# Redesigning a minibinder against an RNA-binding protein

The target was an RNA-binding protein from Candidatus Magasanikbacteria, possibly a single domain of it.

Target sequence: MPLSFLGDTLKNRIAAQTPLKKQLQASRIVECAKELLLEMFGKEQERNIAALFLKNRTLTISCANSAVAQEVRLRQQEIVNGVNAKIGKNEVDRIRYLL

Starting binder: DDDLEKAKRVLIEIIETTREALKSLIKALRETDDPEIRKEIRELIPIAIKVFSRAISRLADLIARARDDPDVKSDRIDRAIERLKDIIKALRRQ

Computed backbone of the complex, before any changes:
């Protein structure tokens, strides 16, 4: 049998693991968001702002104080556009912040 | 408060889903002798561990930062960390 057939069988098992596929994709997006937030807010704010997860096309961002949360709220579209640009696809629709 | 608890629940779901996927990958590794397929599984496992570890770290950071009450959710975090240790231990036996 060709080795590609055996590789396809393994890929089918992994594809049947739909939650893992979604988490790998979401994790990559969250890492892109982390990079974007560092570029936008600077290293000195790194402890004050963190991308947590992507669910239902909503990126949740943890904010250490109300000043950071207000900046995130005011710059929501910039964050969405920046993350999608880093990904090369439209994967994020909106931001949710947590104080 | 409710938004914080929802965020914690999402991170816990990511941890649990990834843990189950890791167990499935380990099972697949035991079920094949094909070196090429075993190599592919071994390459996927570190990626899944990274996702798992990041979710745990984010959950721990969220709990420590948001409430000044690290004891409230430590039990769920401890269980998640314990499950990760079991998975890593099983991987090392192979």
């Amino acid at each position: 049998m060709p080795l590609s057939f055996l590789g396809d069988t393994l890929k089918n098992r992994i594809a049947a693991q739909t939650p893992l596929k979604k988490q790998l994709q979401a994790s990559r997006i969250v890492e892109c968001a982390k990079e974007l937030l560092l570029e936008m807010f600077g290293k000195e704010q790194e402890r004050n702002i963190a991308a947590l997860f992507l669910k239902n096309r909503t990126l949740t961002i943890s904010c250490a104080n109300s000043a950071v949360a207000q900046e995130v709220r005011l710059r929501q579209q910039e964050i969405v556009n920046g993350v999608n640009a880093k990904i090369g696809k439209n994967e994020v629709d909106r931001i949710r912040y947590l104080l | 408060d409710d938004d914080l608890e929802k965020a914690k629940r999402v991170l816990i779901e990511i941890i649990e889903t990834t843990r189950e996927a890791l167990k499935s990958l380990i099972k697949a590794l035991r079920e094949t002798d094909d070196p090429e397929i075993r190599k592919e599984i071994r390459e996927l496992i570190p990626i899944a561990i990274k996702v798992f570890s990041r979710a745990i770290s984010r959950l721990a950071d969220l709990i420590a930062r948001a409430r000044d009450d690290p004891d409230v959710k430590s039990d769920r975090i401890d269980r998640a960390i314990e499950r990760l240790k079991d998975i890593i231990k099983a991987l090392r036996r192979q």

All structures and outcomes here were computed, and none has been tested experimentally.

## Round 1: leucine 11 to glutamate

Leu11, in the binder's first helix, packed against target Phe53. One would expect the glutamate variant to bind far more weakly than the starting design. It had no reliable placement on the target, probably because burying a charge against an aromatic ring is costly.

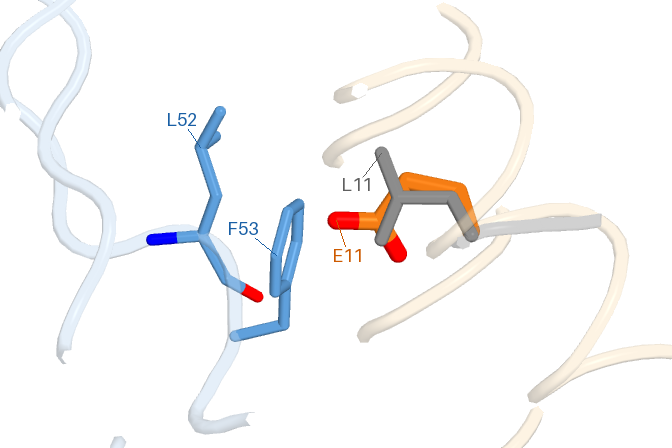
Leucine 11 to glutamate, superimposed near target Leu52 and Phe53, with the old side chain gray, the new one orange and target residues blue. Here and below, any dashes link polar atoms that lie close in one sampled model; only those that persist from model to model count as bonds in the text.

## Round 2: valine 10 to leucine

Next door, binder Val10 lay against target Phe53 and Lys55. Leucine sharply reduced predicted engagement, and the pose became uncertain. Both side chains are hydrophobic, so leucine's extra length or different branching was the likely problem.

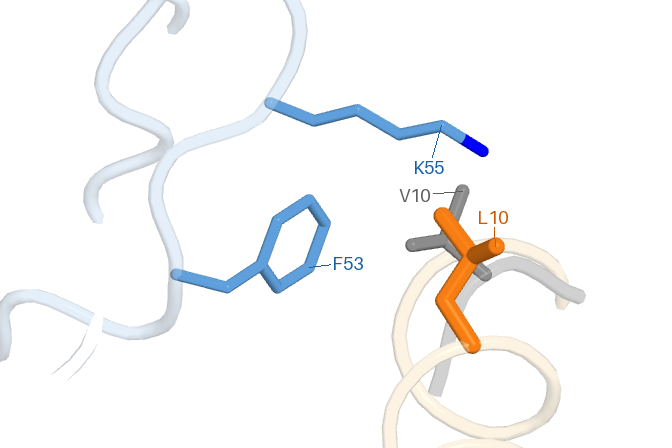
Valine 10 to leucine, beside target Phe53 and Lys55.

## Round 3: leucine 11 to asparagine

This change returned to the binder leucine resting on target Phe53. With asparagine, predicted binding was much worse, with no dependable pose. A neutral amide had fared poorly just as glutamate had, suggesting that the site needed a nonpolar surface.

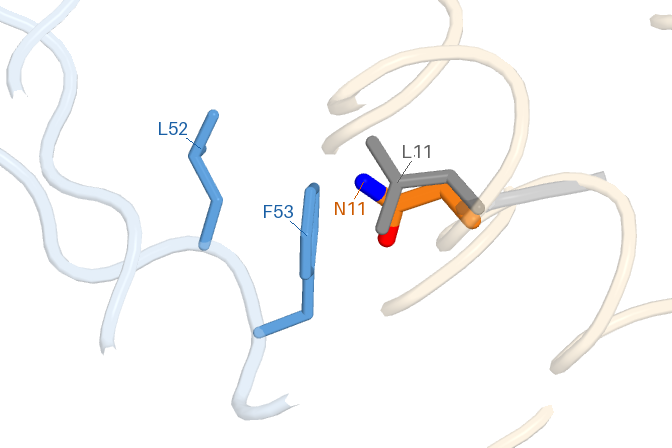
Leucine 11 to asparagine, superimposed near target Leu52 and Phe53.

## Round 4: aspartate 3 to isoleucine, valine 10 to tryptophan, leucine 11 to valine

Binder Asp3 grazed target Leu98, Val10 met target Phe53 and Lys55, and Leu11 shared that same ring. The combination badly impaired predicted binding and left the placement unresolved. Tryptophan may have crowded the patch, or valine underfilled it, but the effects could not be separated.

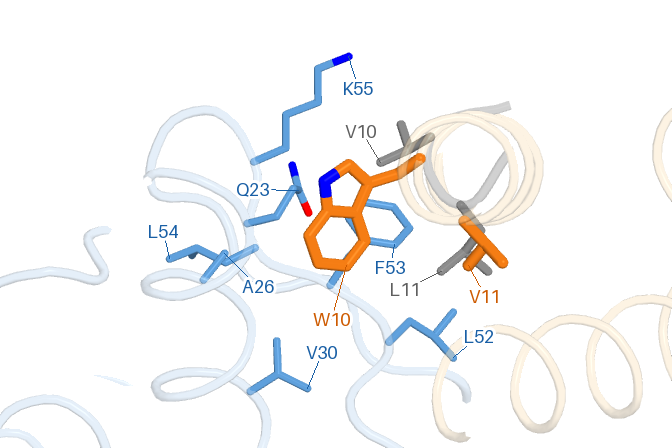
Valine 10 to tryptophan and leucine 11 to valine, superimposed near target Leu52, Phe53 and Lys55.

## Round 5: leucine 4 to proline, alanine 7 to leucine, glutamate 31 to alanine

In the first helix, Leu4 brushed target Leu98, Ala7 sat on target Phe53, and the binder's Glu31 formed a salt bridge with target Arg13. One would expect this variant to bind far less tightly. No convincing complex emerged. Helix strain from proline, crowding by leucine and loss of the charge pair were all plausible causes.

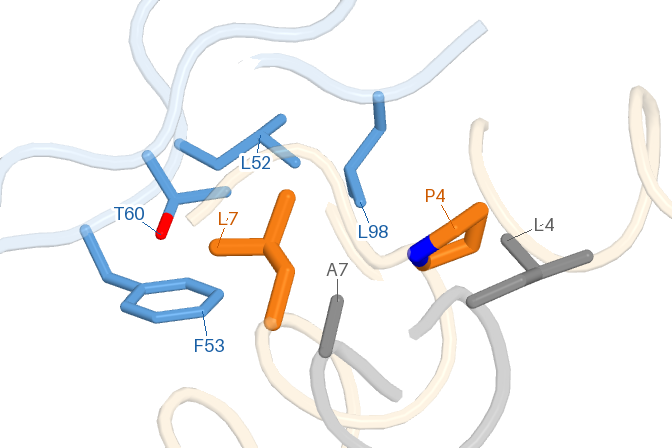
Alanine 7 to leucine and leucine 4 to proline, superimposed near target Phe53 and Leu98.

## Round 6: leucine 62 to isoleucine

Leu62, in the binder's second helix, packed against target Leu52. Isoleucine reduced predicted engagement, though less severely than the earlier changes, and the pose was doubtful. Branching nearer the backbone may have suited the helix or the contact less well.

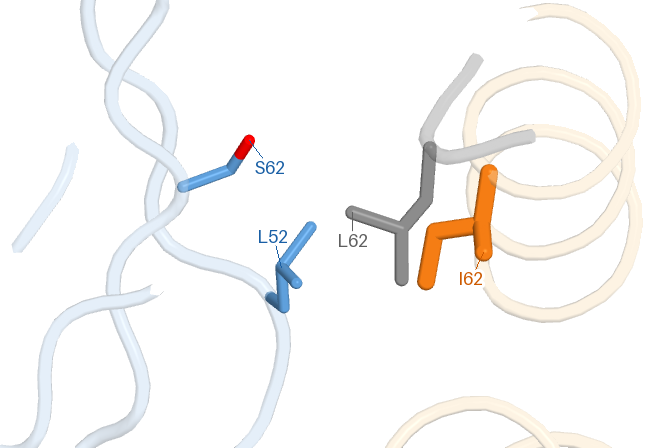
Leucine 62 to isoleucine, beside target Leu52 and Ser62.

## Round 7: arginine 58 to alanine

Binder Arg58 made a salt bridge to target Glu31, lay against target Leu52 and hydrogen-bonded to its backbone. With alanine, predicted binding was essentially unaffected, and the starting sequence remained the working design.

Ala58 only skimmed target Leu52. Elsewhere, binder Thr32 gained packing with target Leu10, while binder Arg65 lost its packing with target Ala64. Arg58 apparently contributed little overall, perhaps because its bonds barely repaid the cost of immobilizing a long, hydrated side chain.

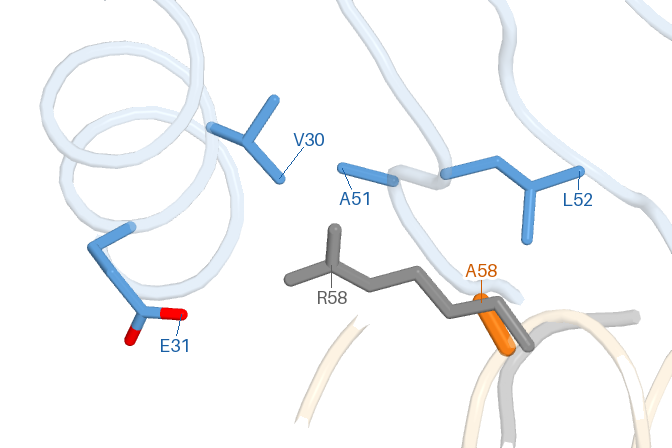
Arginine 58 to alanine, beside target Glu31 and Leu52.

## Round 8: serine 57 to glutamine, arginine 58 to asparagine, arginine 65 to valine

Along the second helix, Ser57 had no stable target contact, and Arg58 held target Glu31 and Leu52. Binder Arg65 hydrogen-bonded to target Ser62 and the Arg47 backbone, and lay against target Ser62 and Ala64. Together the changes greatly improved predicted binding, and this became the working design.

Gln57 still had no lasting partner. Asn58 kept the packing and backbone bond with target Leu52, and exchanged the salt bridge for a hydrogen bond to target Lys34. Val65 nestled against target Asn48, Ser62, Cys63 and Ala64. Binder Leu11 also reached target Leu52, and binder Arg54 bonded to target Ser27.

Shorter side chains may have let the helix settle closer, with less positive charge near target Lys34 and Arg47. No single change could be credited.

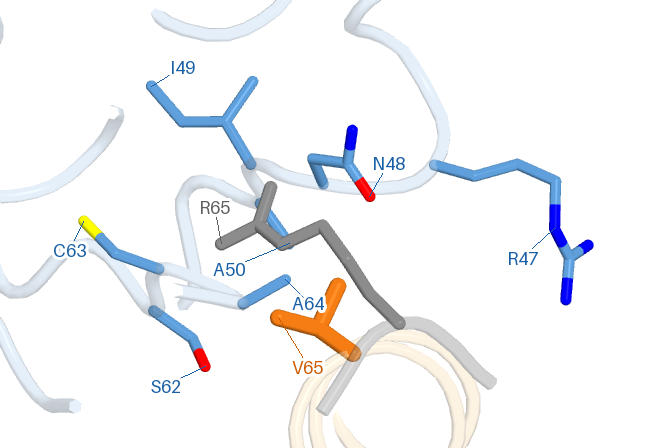
Arginine 65 to valine, superimposed near target Asn48, Ser62, Cys63 and Ala64.

## Round 9: leucine 44 to isoleucine, alanine 48 to glutamine, asparagine 58 to threonine

Binder Leu44 rested on target Gln17, Ala48 on target Leu20, and Asn58 linked target Lys34 and Leu52. One would expect the variant to bind much more weakly than the working design. Its position on the target was unclear. Glutamine might not have fitted alanine's space, or threonine might have missed the amide's partners.

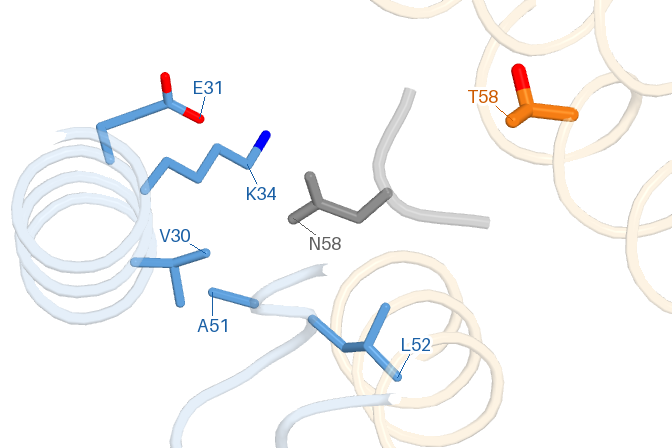
Asparagine 58 to threonine, superimposed near target Lys34 and Leu52.

## Round 10: arginine 54 to threonine, valine 65 to phenylalanine, arginine 67 to isoleucine

Binder Arg54 bonded to target Ser27 and lay against target Glu31. Val65 sat among target Asn48 and Ser62 to Ala64, and the binder's loop residue Arg67 grazed that alanine. Predicted engagement fell steeply, leaving no trustworthy pose. An oversized ring at 65 or lost reach at 54 could each have contributed.

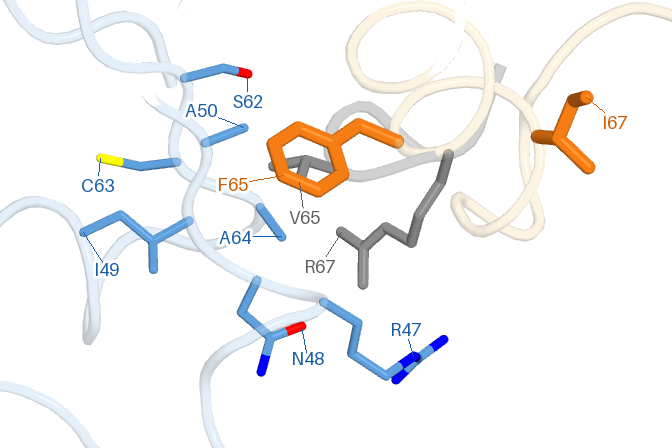
Valine 65 to phenylalanine and arginine 67 to isoleucine, near target Arg47, Asn48 and Ala64.

## Round 11: alanine 55 to phenylalanine

Ala55, in the binder's second helix, made no persistent contact with the target. With phenylalanine, predicted binding was far worse, and no clear arrangement emerged. Lost contacts could not explain this; more likely there was no room for the ring.

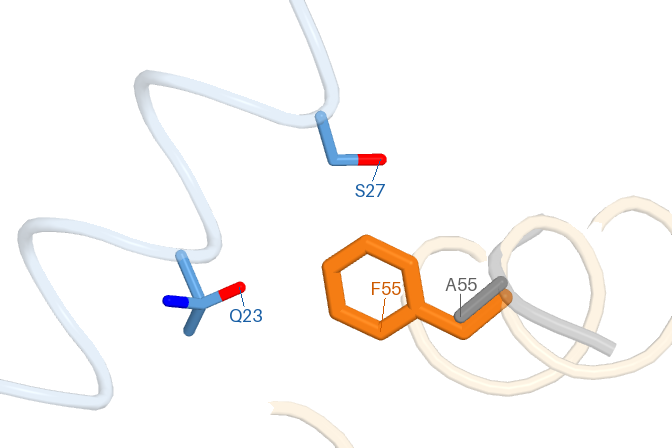
Alanine 55 to phenylalanine, near target Gln23 and Ser27.

## Round 12: leucine 44 to threonine

Binder Leu44 packed against target Gln17. Threonine strongly impaired predicted binding. The binder still docked, but Thr44 merely brushed target Leu20. The shorter, more polar side chain probably covered the target helix poorly, and threonine is also a weaker helix former.

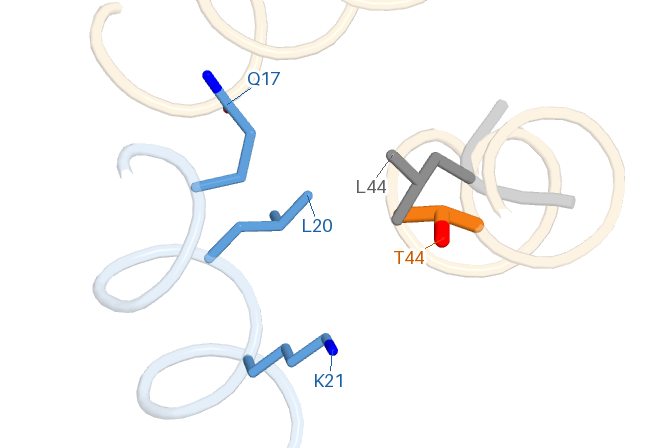
Leucine 44 to threonine, near target Gln17 and Leu20.

## Round 13: aspartate 3 to asparagine, asparagine 58 to phenylalanine, leucine 62 to methionine

Binder Asp3 lightly touched target Leu98, Asn58 bonded to target Lys34 and the Leu52 backbone, and Leu62 leaned on that same leucine. One would expect a far weaker binder from these changes. The pose was unreliable. Phenylalanine could not replace the amide's hydrogen bonds, although the other changes may also have mattered.

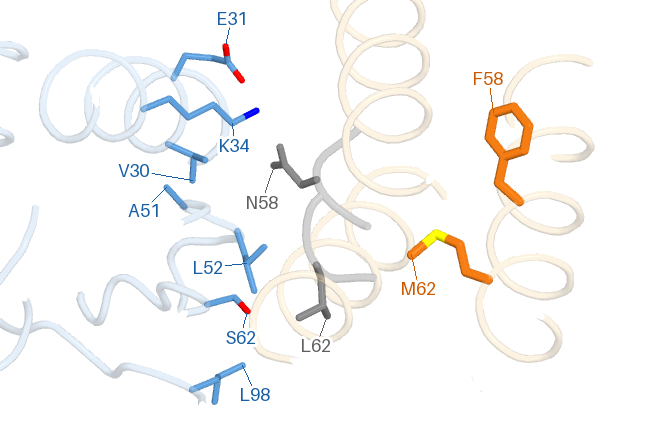
Asparagine 58 to phenylalanine and leucine 62 to methionine, superimposed near target Lys34 and Leu52.

## Round 14: asparagine 58 to glutamine

Here the binder amide linking target Lys34 and Leu52 was lengthened by one methylene. Predicted engagement dropped sharply, with no well-defined complex. Since arginine and alanine had been interchangeable in the starting design, I inferred that this precise geometry mattered only in the interface formed in round 8.

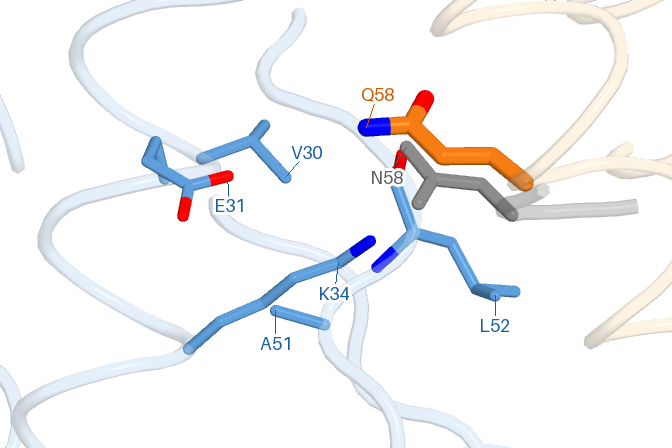
Asparagine 58 to glutamine, beside target Lys34 and Leu52.

## Round 15: isoleucine 47 to threonine, asparagine 58 to histidine, arginine 67 to lysine

Binder Ile47 covered target Leu20 and Leu24, Asn58 held target Lys34 and Leu52, and Arg67 skimmed target Ala64. Under these changes, predicted binding was much worse and the docking uncertain. Threonine may have weakened the hydrophobic patch, or histidine misplaced the hydrogen bonds.

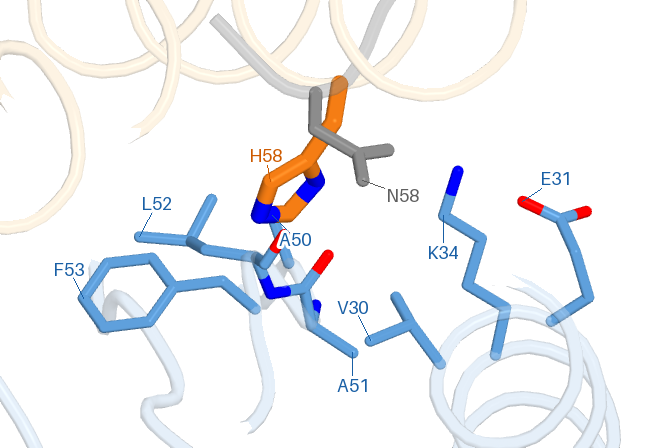
Asparagine 58 to histidine, superimposed near target Lys34 and Leu52.

## Round 16: threonine 18 to serine, glutamate 40 to tyrosine, alanine 66 to glutamine

Thr18, in the first helix, grazed target Leu20. In the second, Glu40 lay against target Ile14, and Ala66 had no consistent partner. The set improved predicted binding and became the working design.

Ser18 brushed target Gln23, Tyr40 packed on target Ile14, and Gln66 hydrogen-bonded to target Ser62 and the Cys63 backbone. Binder Val65 added target Ile49, although binder Arg67 came close to the like-charged target Arg47. The new bonds and a better nonpolar match at 40 may both have helped, but neither was tested alone.

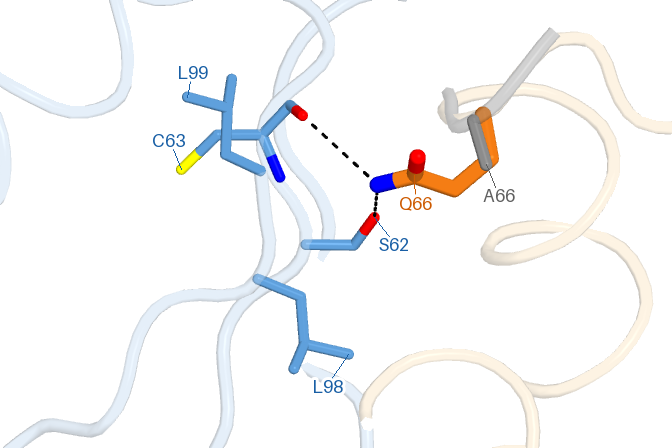
Alanine 66 to glutamine, beside target Ser62 and Cys63.

## Round 17: leucine 25 to methionine, leucine 44 to serine, aspartate 61 to glutamate

These binder residues made only glancing contacts: Leu25 with target Gln17, Leu44 now with target Leu20, and Asp61 with target Lys34 and Ala50. One would expect the variant to bind far more weakly. It had no credible pose. Such light contacts explained little, though serine at 44 echoed the earlier loss with threonine.

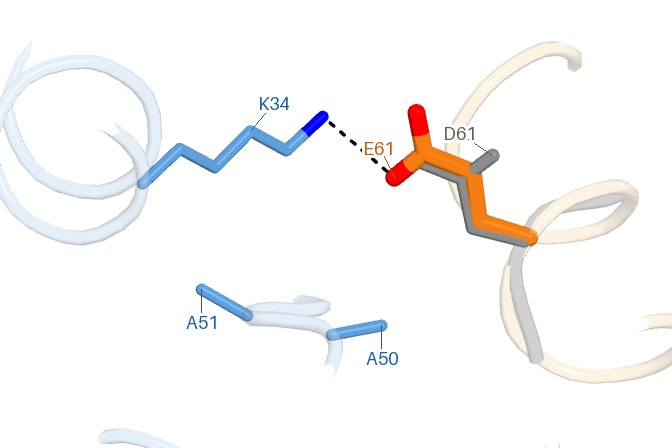
Aspartate 61 to glutamate, near target Lys34 and Ala50.

## Round 18: alanine 21 to threonine

Ala21, in the binder's first helix, by now only brushed target Gln17. Threonine improved predicted engagement and was carried into the working design.

Thr21 packed against target Leu20 and hydrogen-bonded to target Gln23, so its methyl and hydroxyl probably each found a suitable neighbor. Binder Thr17 now bonded to target Gln23 through the backbone instead, while binder Ile14 and Leu44 gained packing with target Phe53 and Leu20, respectively.

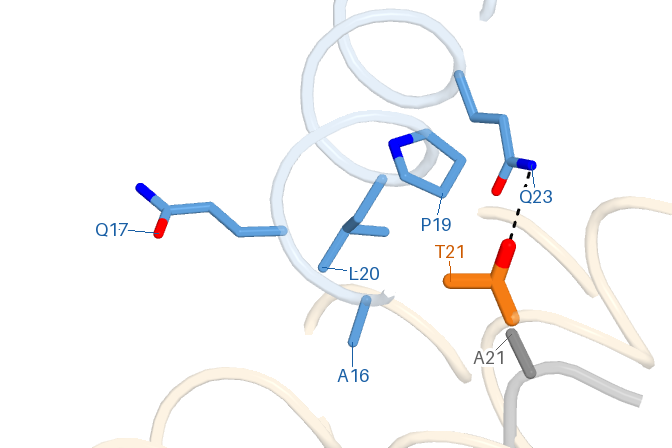
Alanine 21 to threonine, near target Gln17, Leu20 and Gln23.

## Round 19: leucine 11 to methionine, arginine 54 to aspartate, valine 65 to isoleucine

Binder Leu11 lay on target Leu52 and Phe53, Arg54 engaged target Ser27 and Glu31, and Val65 met target Asn48, Ile49 and Ser62 to Ala64. Predicted binding was far worse, and the placement ambiguous. Aspartate may have been repelled by target Glu31, but either hydrophobic change could also have spoiled the fit.

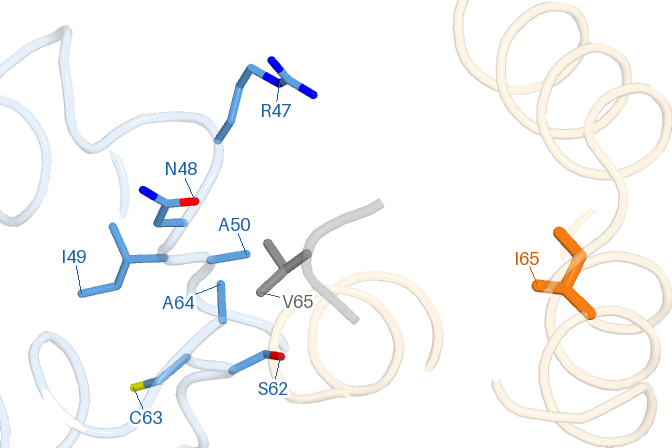
Valine 65 to isoleucine, superimposed near target Asn48, Ile49 and Ala64.

## What the predictions favored

The best design came from round 18 and carried Ser18, Thr21, Tyr40, Gln57, Asn58, Val65 and Gln66. Its interface was confidently modelled, and its predicted binding was far better than the starting design's.

Final binder: DDDLEKAKRVLIEIIETSRETLKSLIKALRETDDPEIRKYIRELIPIAIKVFSRAIQNLADLIAVQRDDPDVKSDRIDRAIERLKDIIKALRRQ

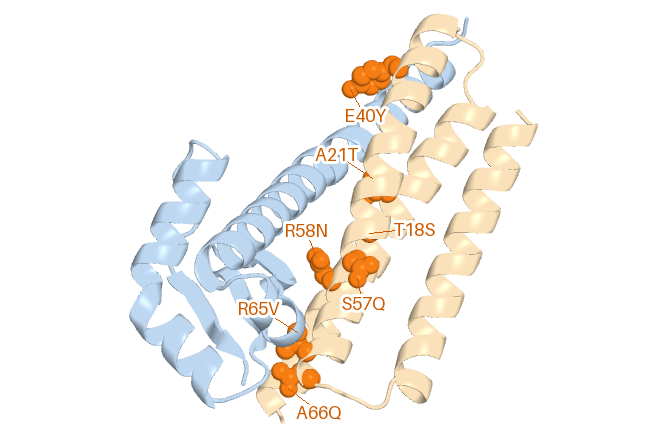
The final complex, with the target pale blue, the binder pale orange and the changed side chains as orange spheres.

The predictions favored closely fitted nonpolar side chains on two patches. Binder Ala7, Val10, Leu11, Ile14 and Leu62 covered target Leu52 and Phe53, while binder Leu44, Ile47, Ala48 and Val51 covered target Leu20 and Leu24. Binder Thr21 suited the boundary between target Leu20 and Gln23, and Tyr40 ended up against target Arg13, hydrogen-bonded to target Gln17.

Along the target's strands, they favored binder Asn58 bridging target Lys34 and the Leu52 backbone, a compact Val65, and Gln66 bonding to target Ser62 and Cys63, though each arrived with other changes. Binder Arg54 bonded to target Ser27, and binder Asp3 and Asp61 paired with target Arg96 and Lys34.

They disfavored polar residues at binder positions 11 and 44, extra bulk at 10 and 55, isoleucine at 62, and lengthening Asn58 to glutamine. Against this target, keeping the same chemistry was often not enough, and side-chain shape had to match too.